# Designing a minibinder against a Marinitoga phage gp6-like head-tail connector protein

The binder covers a mostly helical surface on the phage gp6-like head-tail connector protein from Marinitoga. Exposed leucine and isoleucine side chains lie among polar and charged ones, and a tryptophan ends the chain. All structures and binding outcomes here are computer predictions, not measurements.

Target sequence: MVTIDNIKKIMPDEILDQLASDDVNTTDEVLQELIDNATNFINAIFLDFDENFKDEMIRNYVKKELYLNAGKIEEAQMIQESFNVAISQREKQKTSSAGKISYSSASQVFTNDELEKW

Starting binder: DDAFLQILFLALIRLLRLAIKANPGADFDLEELKQMIQEIIEPAKKDVNAAYNAVEKFTEKILEYVKNASPRRKRRIANFAESIKKYVKSLSQ

Predicted structure:
Amino acid sequence: MVTIDNIKKIMPDEILDQLASDDVNTTDEVLQELIDNATNFINAIFLDFDENFKDEMIRNYVKKELYLNAGKIEEAQMIQESFNVAISQREKQKTSSAGKISYSSASQVFTNDELEKW
Amino acid sequence: DDAFLQILFLALIRLLRLAIKANPGADFDLEELKQMIQEIIEPAKKDVNAAYNAVEKFTEKILEYVKNASPRRKRRIANFAESIKKYVKSLSQ
């Protein structure tokens, strides 16, 4: 399970305050929302992955979203590239298709689902 | 699989979310705005100028929707829109 404290262990508070700036919400409120969204996404598409790998992917997804929140789009892309490589390598190691959906297919559905919410 | 397109899409969605929060009483034509996002994503890496022009049209539409929002919120939205345009332009170097 990924918590705010887990994120604070890998990112300095000064950086988190800069990246999580919001008109209404505190840094912790922004972090919790990003953690919840990332947790739901990773758990939905990586059913048969171990918890340590999923927690790493959740943390990286939260970092990406923090950079997007701050308008640091190129930094978010770098994290997304590393995220995609890690997933691709882990999928190559697996022989089962539990959950029936690869990351590439789930990522496309998630992207369409985000668009449909609006 | 394409990190650039994934991030571009998420940035466009975030800009739209910022606009809706800044002027929630506006009647956003979400079907039109969704179509405009697709028109950015579709050409993005194959025709950078077409994607850039589509981003400009999208951001102009967004700024019109929020023209009556607070100056602070309009500035944040305008700054983020500029970041997206620069991001698309970075493909052409």

The binder's helix 1 runs across target Q80 and L68 and reaches L115 and W118, where helix 2 joins it. Helix 4 covers target I73 and offers arginines to target D23. Every mutation is in the binder and is judged against the baseline, the best design so far.

## Round 1: F9→R + S90→K

Carrying F9→R + S90→K, the binder is predicted to bind like the baseline. In helix 1, phenylalanine rests against target T111, E114 and L115, whereas arginine keeps only T111 and adds a hydrogen bond to N112. In helix 4, lysine turns a marginal contact with target E74 into a salt bridge. Polar gains may offset lost packing, and the pair is not kept.

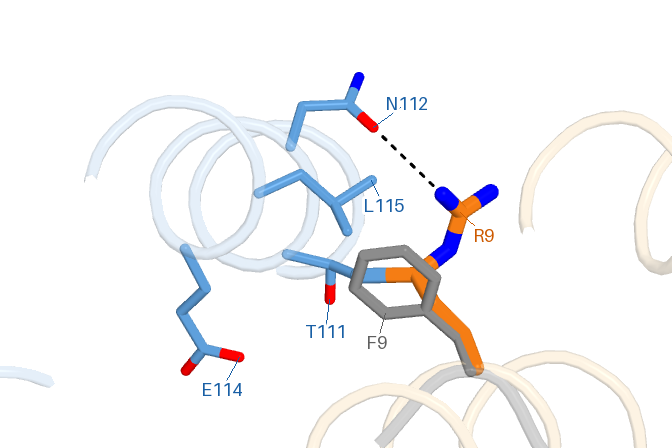
F9→R beside target T111, N112, E114 and L115, with the old side chain gray, the new one orange and target residues blue. In every panel, a dashed line is a polar contact in that particular model; the text follows the consensus of the predictions, so the two can differ.

## Round 2: Y87→S

Given Y87→S, the variant is expected to roughly equal the baseline. This helix 4 tyrosine lies against target I73, E74 and Q77 and hydrogen-bonds to Q77. Serine retains just I73, suggesting that tyrosine's other contacts add little net benefit. The baseline stands.

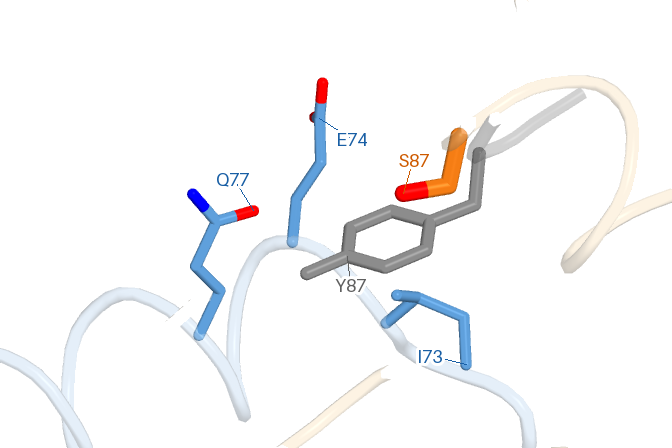
Y87→S beside target I73, E74 and Q77.

## Round 3: Q38→L

Relative to the baseline, Q38→L leaves the predicted association about the same. Both side chains reach from helix 2 to target L115, and making this contact more hydrophobic brings no evident reward. Glutamine stays.

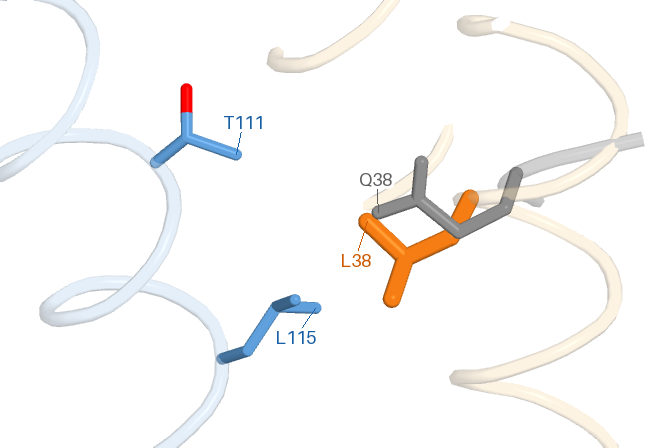
Q38→L near target T111 and L115.

## Round 4: Y87→W

Next to the baseline, the Y87→W variant is predicted to bind better. Tryptophan preserves tyrosine's packing against target I73, E74 and Q77, along with a hydrogen bond to Q77. The partners are unchanged, so the broader indole ring may simply cover them more effectively. W87 is carried forward.

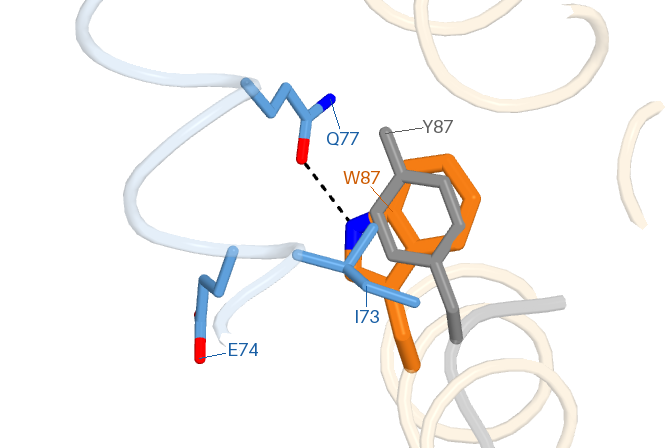
Y87→W beside target I73, E74 and Q77.

## Round 5: F9→L

In the model, F9→L renders the binder about as sticky toward the target as the baseline. Leucine holds on to target T111 but gives up E114 and L115. As in round 1, the ring's wider reach appears dispensable. The baseline keeps phenylalanine.

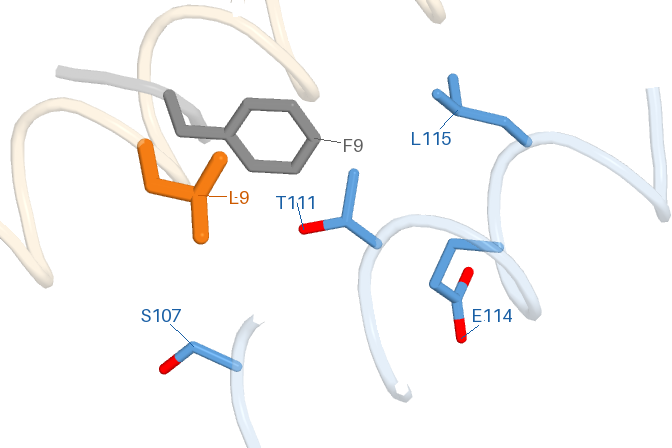
F9→L near target S107, T111, E114 and L115.

## Round 6: I20→L

As far as predicted binding goes, I20→L is neutral. Either isomer presents a hydrophobic surface from helix 1 to target W118, so the branch point seems unimportant here. Isoleucine remains.

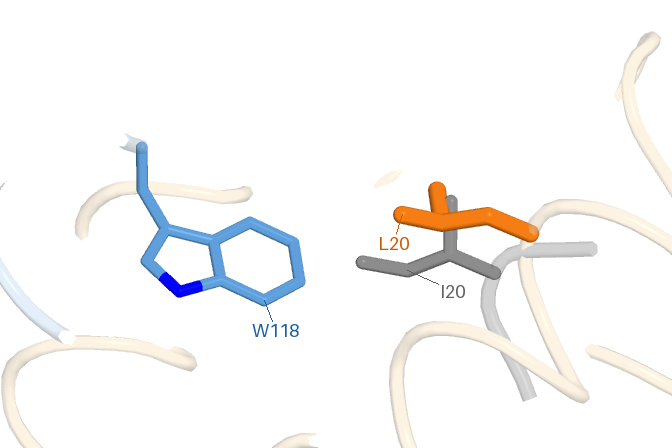
I20→L beside target W118.

## Round 7: R17→Y + Q38→Y

Carrying R17→Y + Q38→Y, the binder is predicted to bind worse than the baseline. The helix 1 arginine forms a salt bridge with target E114 and leans on W118, while its replacement only grazes target V109. Binder position 38 loses what is by now a faint contact with target L115.

The binder also shifts, separating its F9 from target T111 and its I20 from target W118. Losing arginine's charge and reach is a plausible cause, but neither mutation is tested alone. Both are dropped.

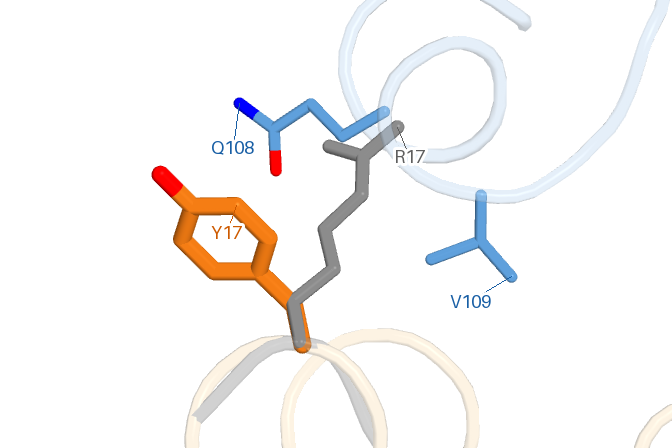
R17→Y near target Q108 and V109, with the old binder superimposed on the new pose.

## Round 8: A3→H

Given A3→H, the variant is expected to fall far short of the baseline. Alanine, at the start of helix 1, tucks its methyl group against target Q80 and E81. The histidine variant cannot be placed reliably on the target, so crowding by the ring is only an inference. Alanine stays.

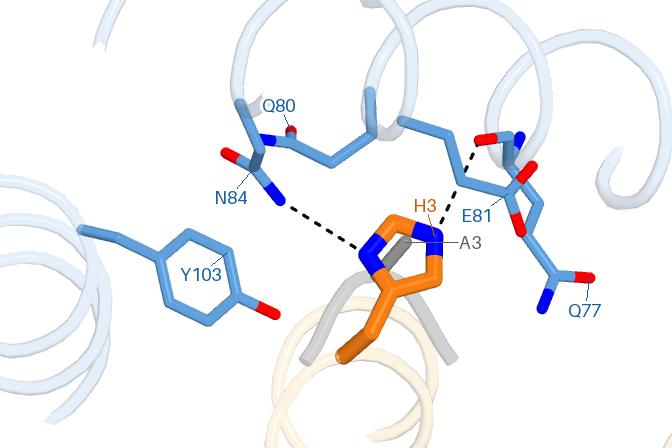
A3→H near target Q77, Q80, E81, N84 and Y103.

## Round 9: A3→Q

Relative to the baseline, A3→Q greatly weakens the predicted association. Again, no dependable arrangement emerges to compare with alanine's fit against target Q80 and E81. Glutamine is more flexible than histidine, yet may also be too large or too polar for this spot. It is discarded.

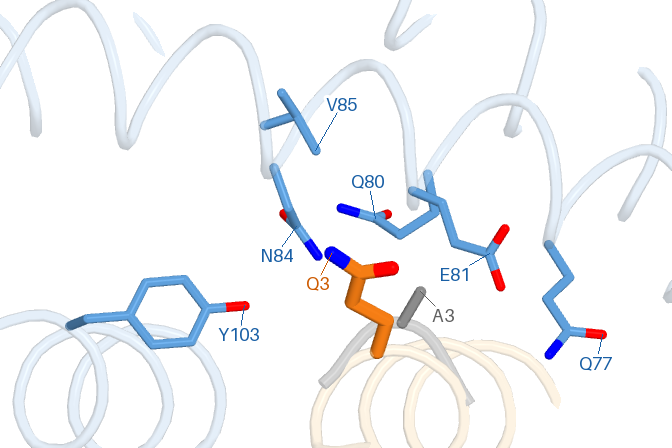
A3→Q near target Q77, Q80, E81, N84, V85 and Y103.

## Round 10: F80→Y

Next to the baseline, the F80→Y variant binds better in the prediction. This helix 4 ring sits against target G71 before and after, and tyrosine adds a hydrogen bond to the backbone of target L68. Since the side chains differ only by a hydroxyl, that bond is the likely source of the gain. Y80 joins W87 in the baseline.

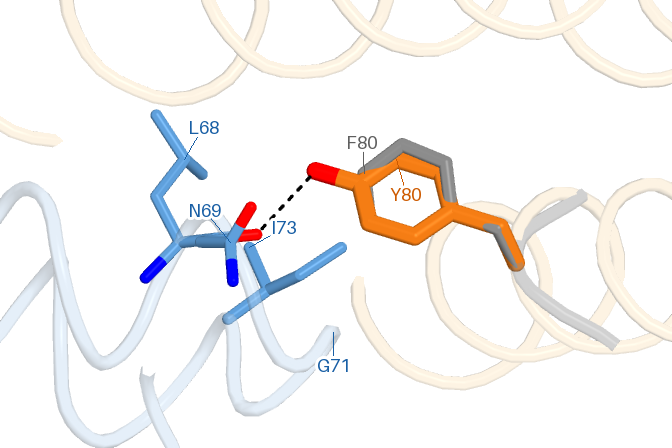
F80→Y beside target L68, N69, G71 and I73.

## Round 11: F4→H + I84→R

In the model, F4→H + I84→R renders the binder far less sticky than the baseline. Beforehand, the helix 1 phenylalanine only brushes target Q77, while the helix 4 isoleucine rests on target I73. The variant has no trustworthy placement. Putting a charge against a hydrophobic side chain could be costly, although histidine may share the blame. Neither is kept.

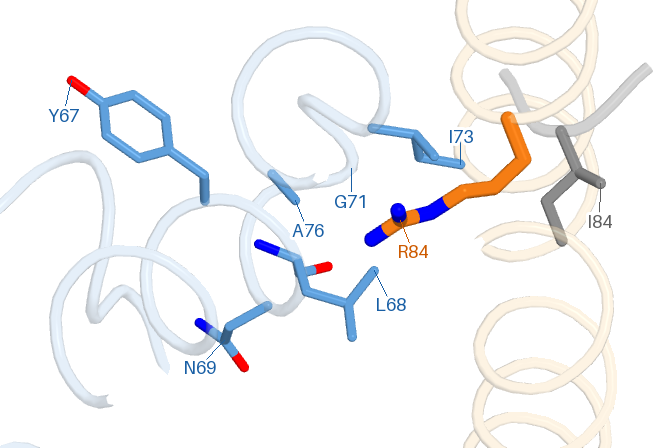
I84→R near target L68, G71, I73 and A76, with the variant superimposed on the earlier pose.

## Round 12: I84→L

For predicted binding, I84→L is neutral. Leucine maintains the hydrophobic contact with target I73. Elsewhere, binder R73 gains a salt bridge to target D23 and binder R76 a hydrogen bond to the backbone of target S21, with no net advantage. The baseline is unchanged.

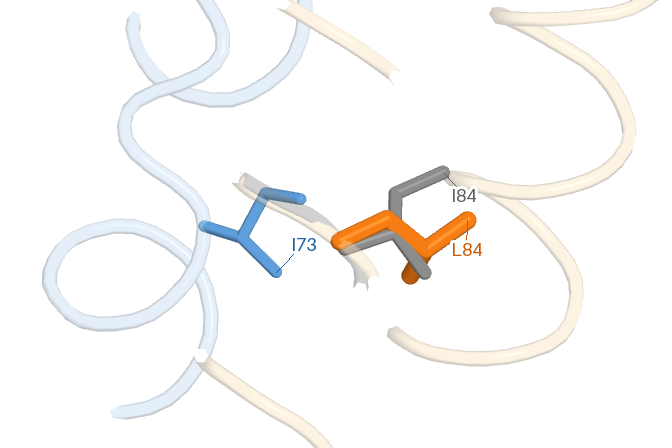
I84→L beside target I73, with the old binder superimposed on the new pose.

## Round 13: A11→V + R14→H

Carrying A11→V + R14→H, the binder is predicted to bind like the baseline. Both sites lie in helix 1. Valine settles against target I73, which alanine hardly reaches, while histidine still touches target N69 but lacks arginine's hydrogen bond to it. The effects may cancel or may each be small, and the pair is set aside.

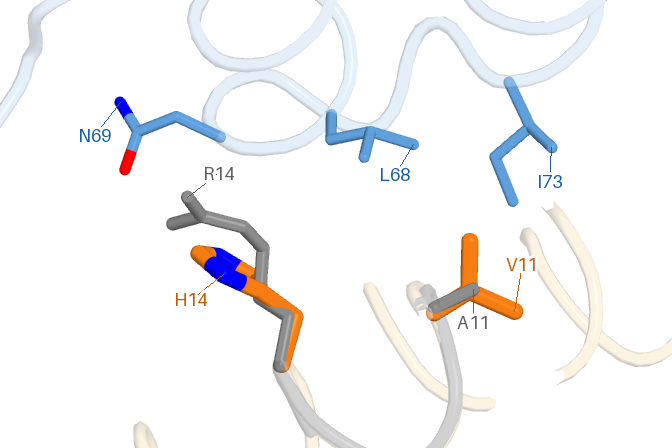
A11→V + R14→H near target L68, N69 and I73, with the old binder superimposed on the new pose.

## Round 14: A3→G

Given A3→G, the variant is expected to fall short of the baseline. Without the methyl group, packing against target Q80 and E81 fades to glancing contact. Glycine may also loosen the start of helix 1. Alanine is retained.

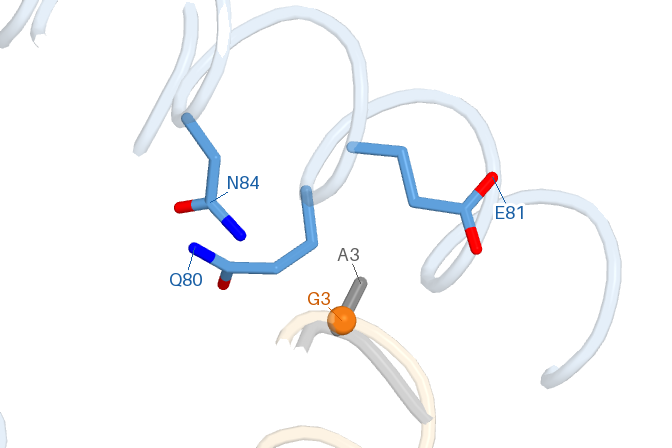
A3→G near target Q80, E81 and N84, with the old binder superimposed on the new pose.

## Round 15: F4→V + L10→Q

Relative to the baseline, F4→V + L10→Q strengthens the predicted association. Valine, like phenylalanine, only skims target Q77. Farther along helix 1, glutamine trades leucine's packing against target L68 for a hydrogen bond to target K64, whose amino group suits an amide oxygen. Binder R14 now covers target L68.

The interface thus seems to gain a polar bond without leaving that leucine bare, though a contribution from valine cannot be excluded. Both mutations enter the baseline.

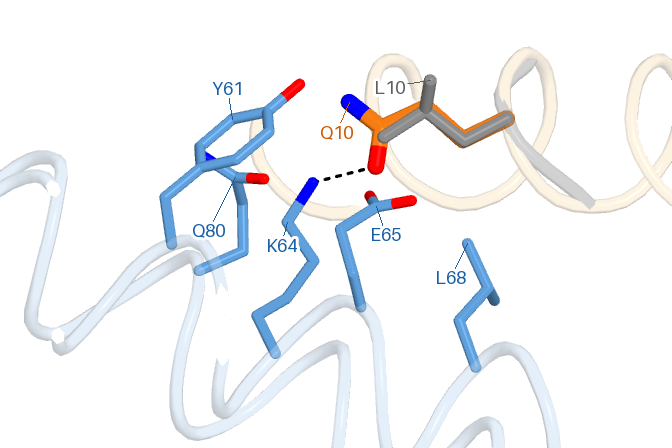
L10→Q near target Y61, K64, E65, L68 and Q80, with the old binder superimposed on the new pose.

## Round 16: Q10→I + R14→K

Next to the baseline, the Q10→I + R14→K variant is predicted to bind worse. Isoleucine rests on target L68 and cannot hydrogen-bond to target K64. Lysine keeps a hydrogen bond to target N69 but loses arginine's packing against L68 and N69. The result fits a useful role for glutamine, without isolating it. Both mutations are rejected.

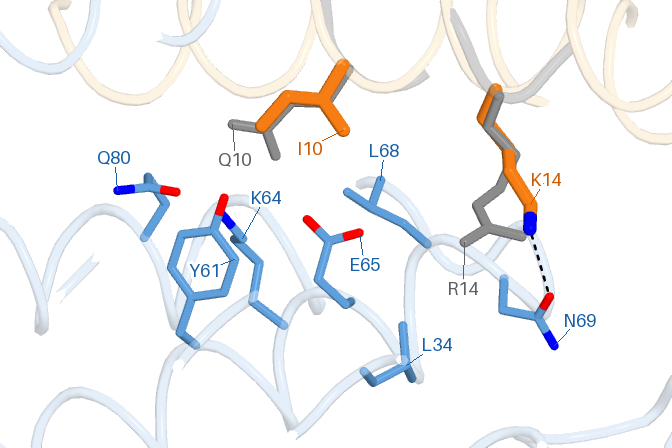
Q10→I + R14→K near target K64, E65, L68 and N69.

## Round 17: A3→I

In the model, A3→I renders the binder less sticky than the baseline. Isoleucine keeps contact with target Q80 and E81 and extends to N84. However, binder Q6, one helical turn away, loses its hydrogen bonds to target Q80 and N84 and its packing against Q80. The added bulk apparently costs a neighbor more than it contributes, and alanine stays.

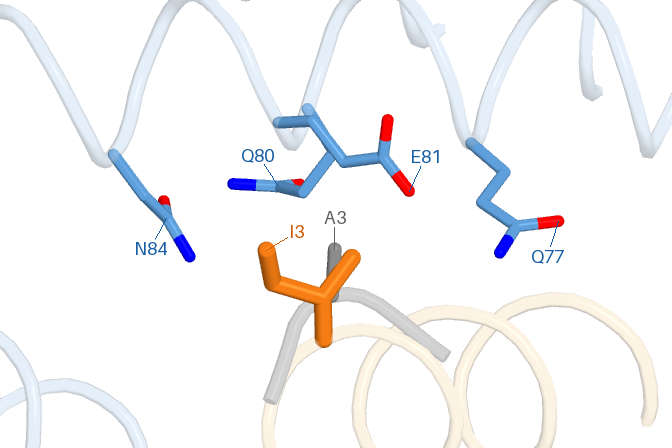
A3→I near target Q77, Q80, E81 and N84.

## The resulting design: F4→V + L10→Q + F80→Y + Y87→W

The best design comes from round 15. It is predicted to bind far better than the starting binder, with a confidently modelled interface.

Final binder: DDAVLQILFQALIRLLRLAIKANPGADFDLEELKQMIQEIIEPAKKDVNAAYNAVEKFTEKILEYVKNASPRRKRRIANYAESIKKWVKSLSQ

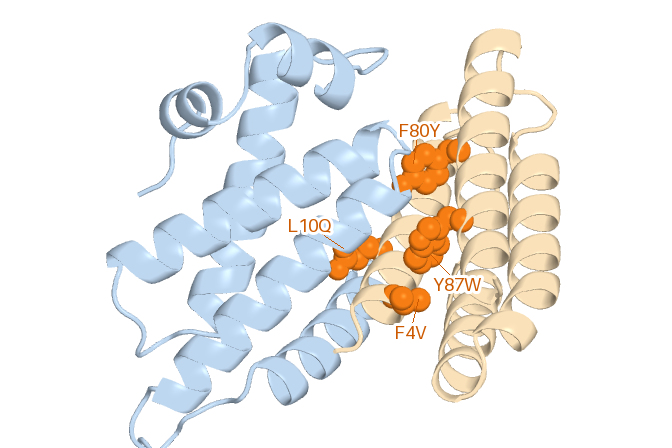
The final complex, with the target pale blue, the binder pale orange and the side chains that differ from the start as orange spheres.

## What this target wants from a binder

Along helix 1, the predictions favor alanine at position 3, against target Q80 and E81, with binder Q6 free to hydrogen-bond nearby and binder I7 packed alongside. They favor glutamine at 10, facing target K64, as tested together with valine at 4. Arginine at 17 links target E114 and W118 and appears worth preserving.

Along helix 4, they favor tyrosine at 80 for the backbone of target L68, isoleucine or leucine at 84 for target I73, and tryptophan at 87 across target I73, E74 and Q77. Binder positions 9, 20 and 38 each accept leucine with little predicted change.

The clearest thing to avoid is replacing binder A3, where both smaller and larger side chains lower predicted binding. Arginine at 84, tyrosines at 17 and 38, and isoleucine at 10 with lysine at 14 also warrant caution, although that evidence comes only from paired mutations.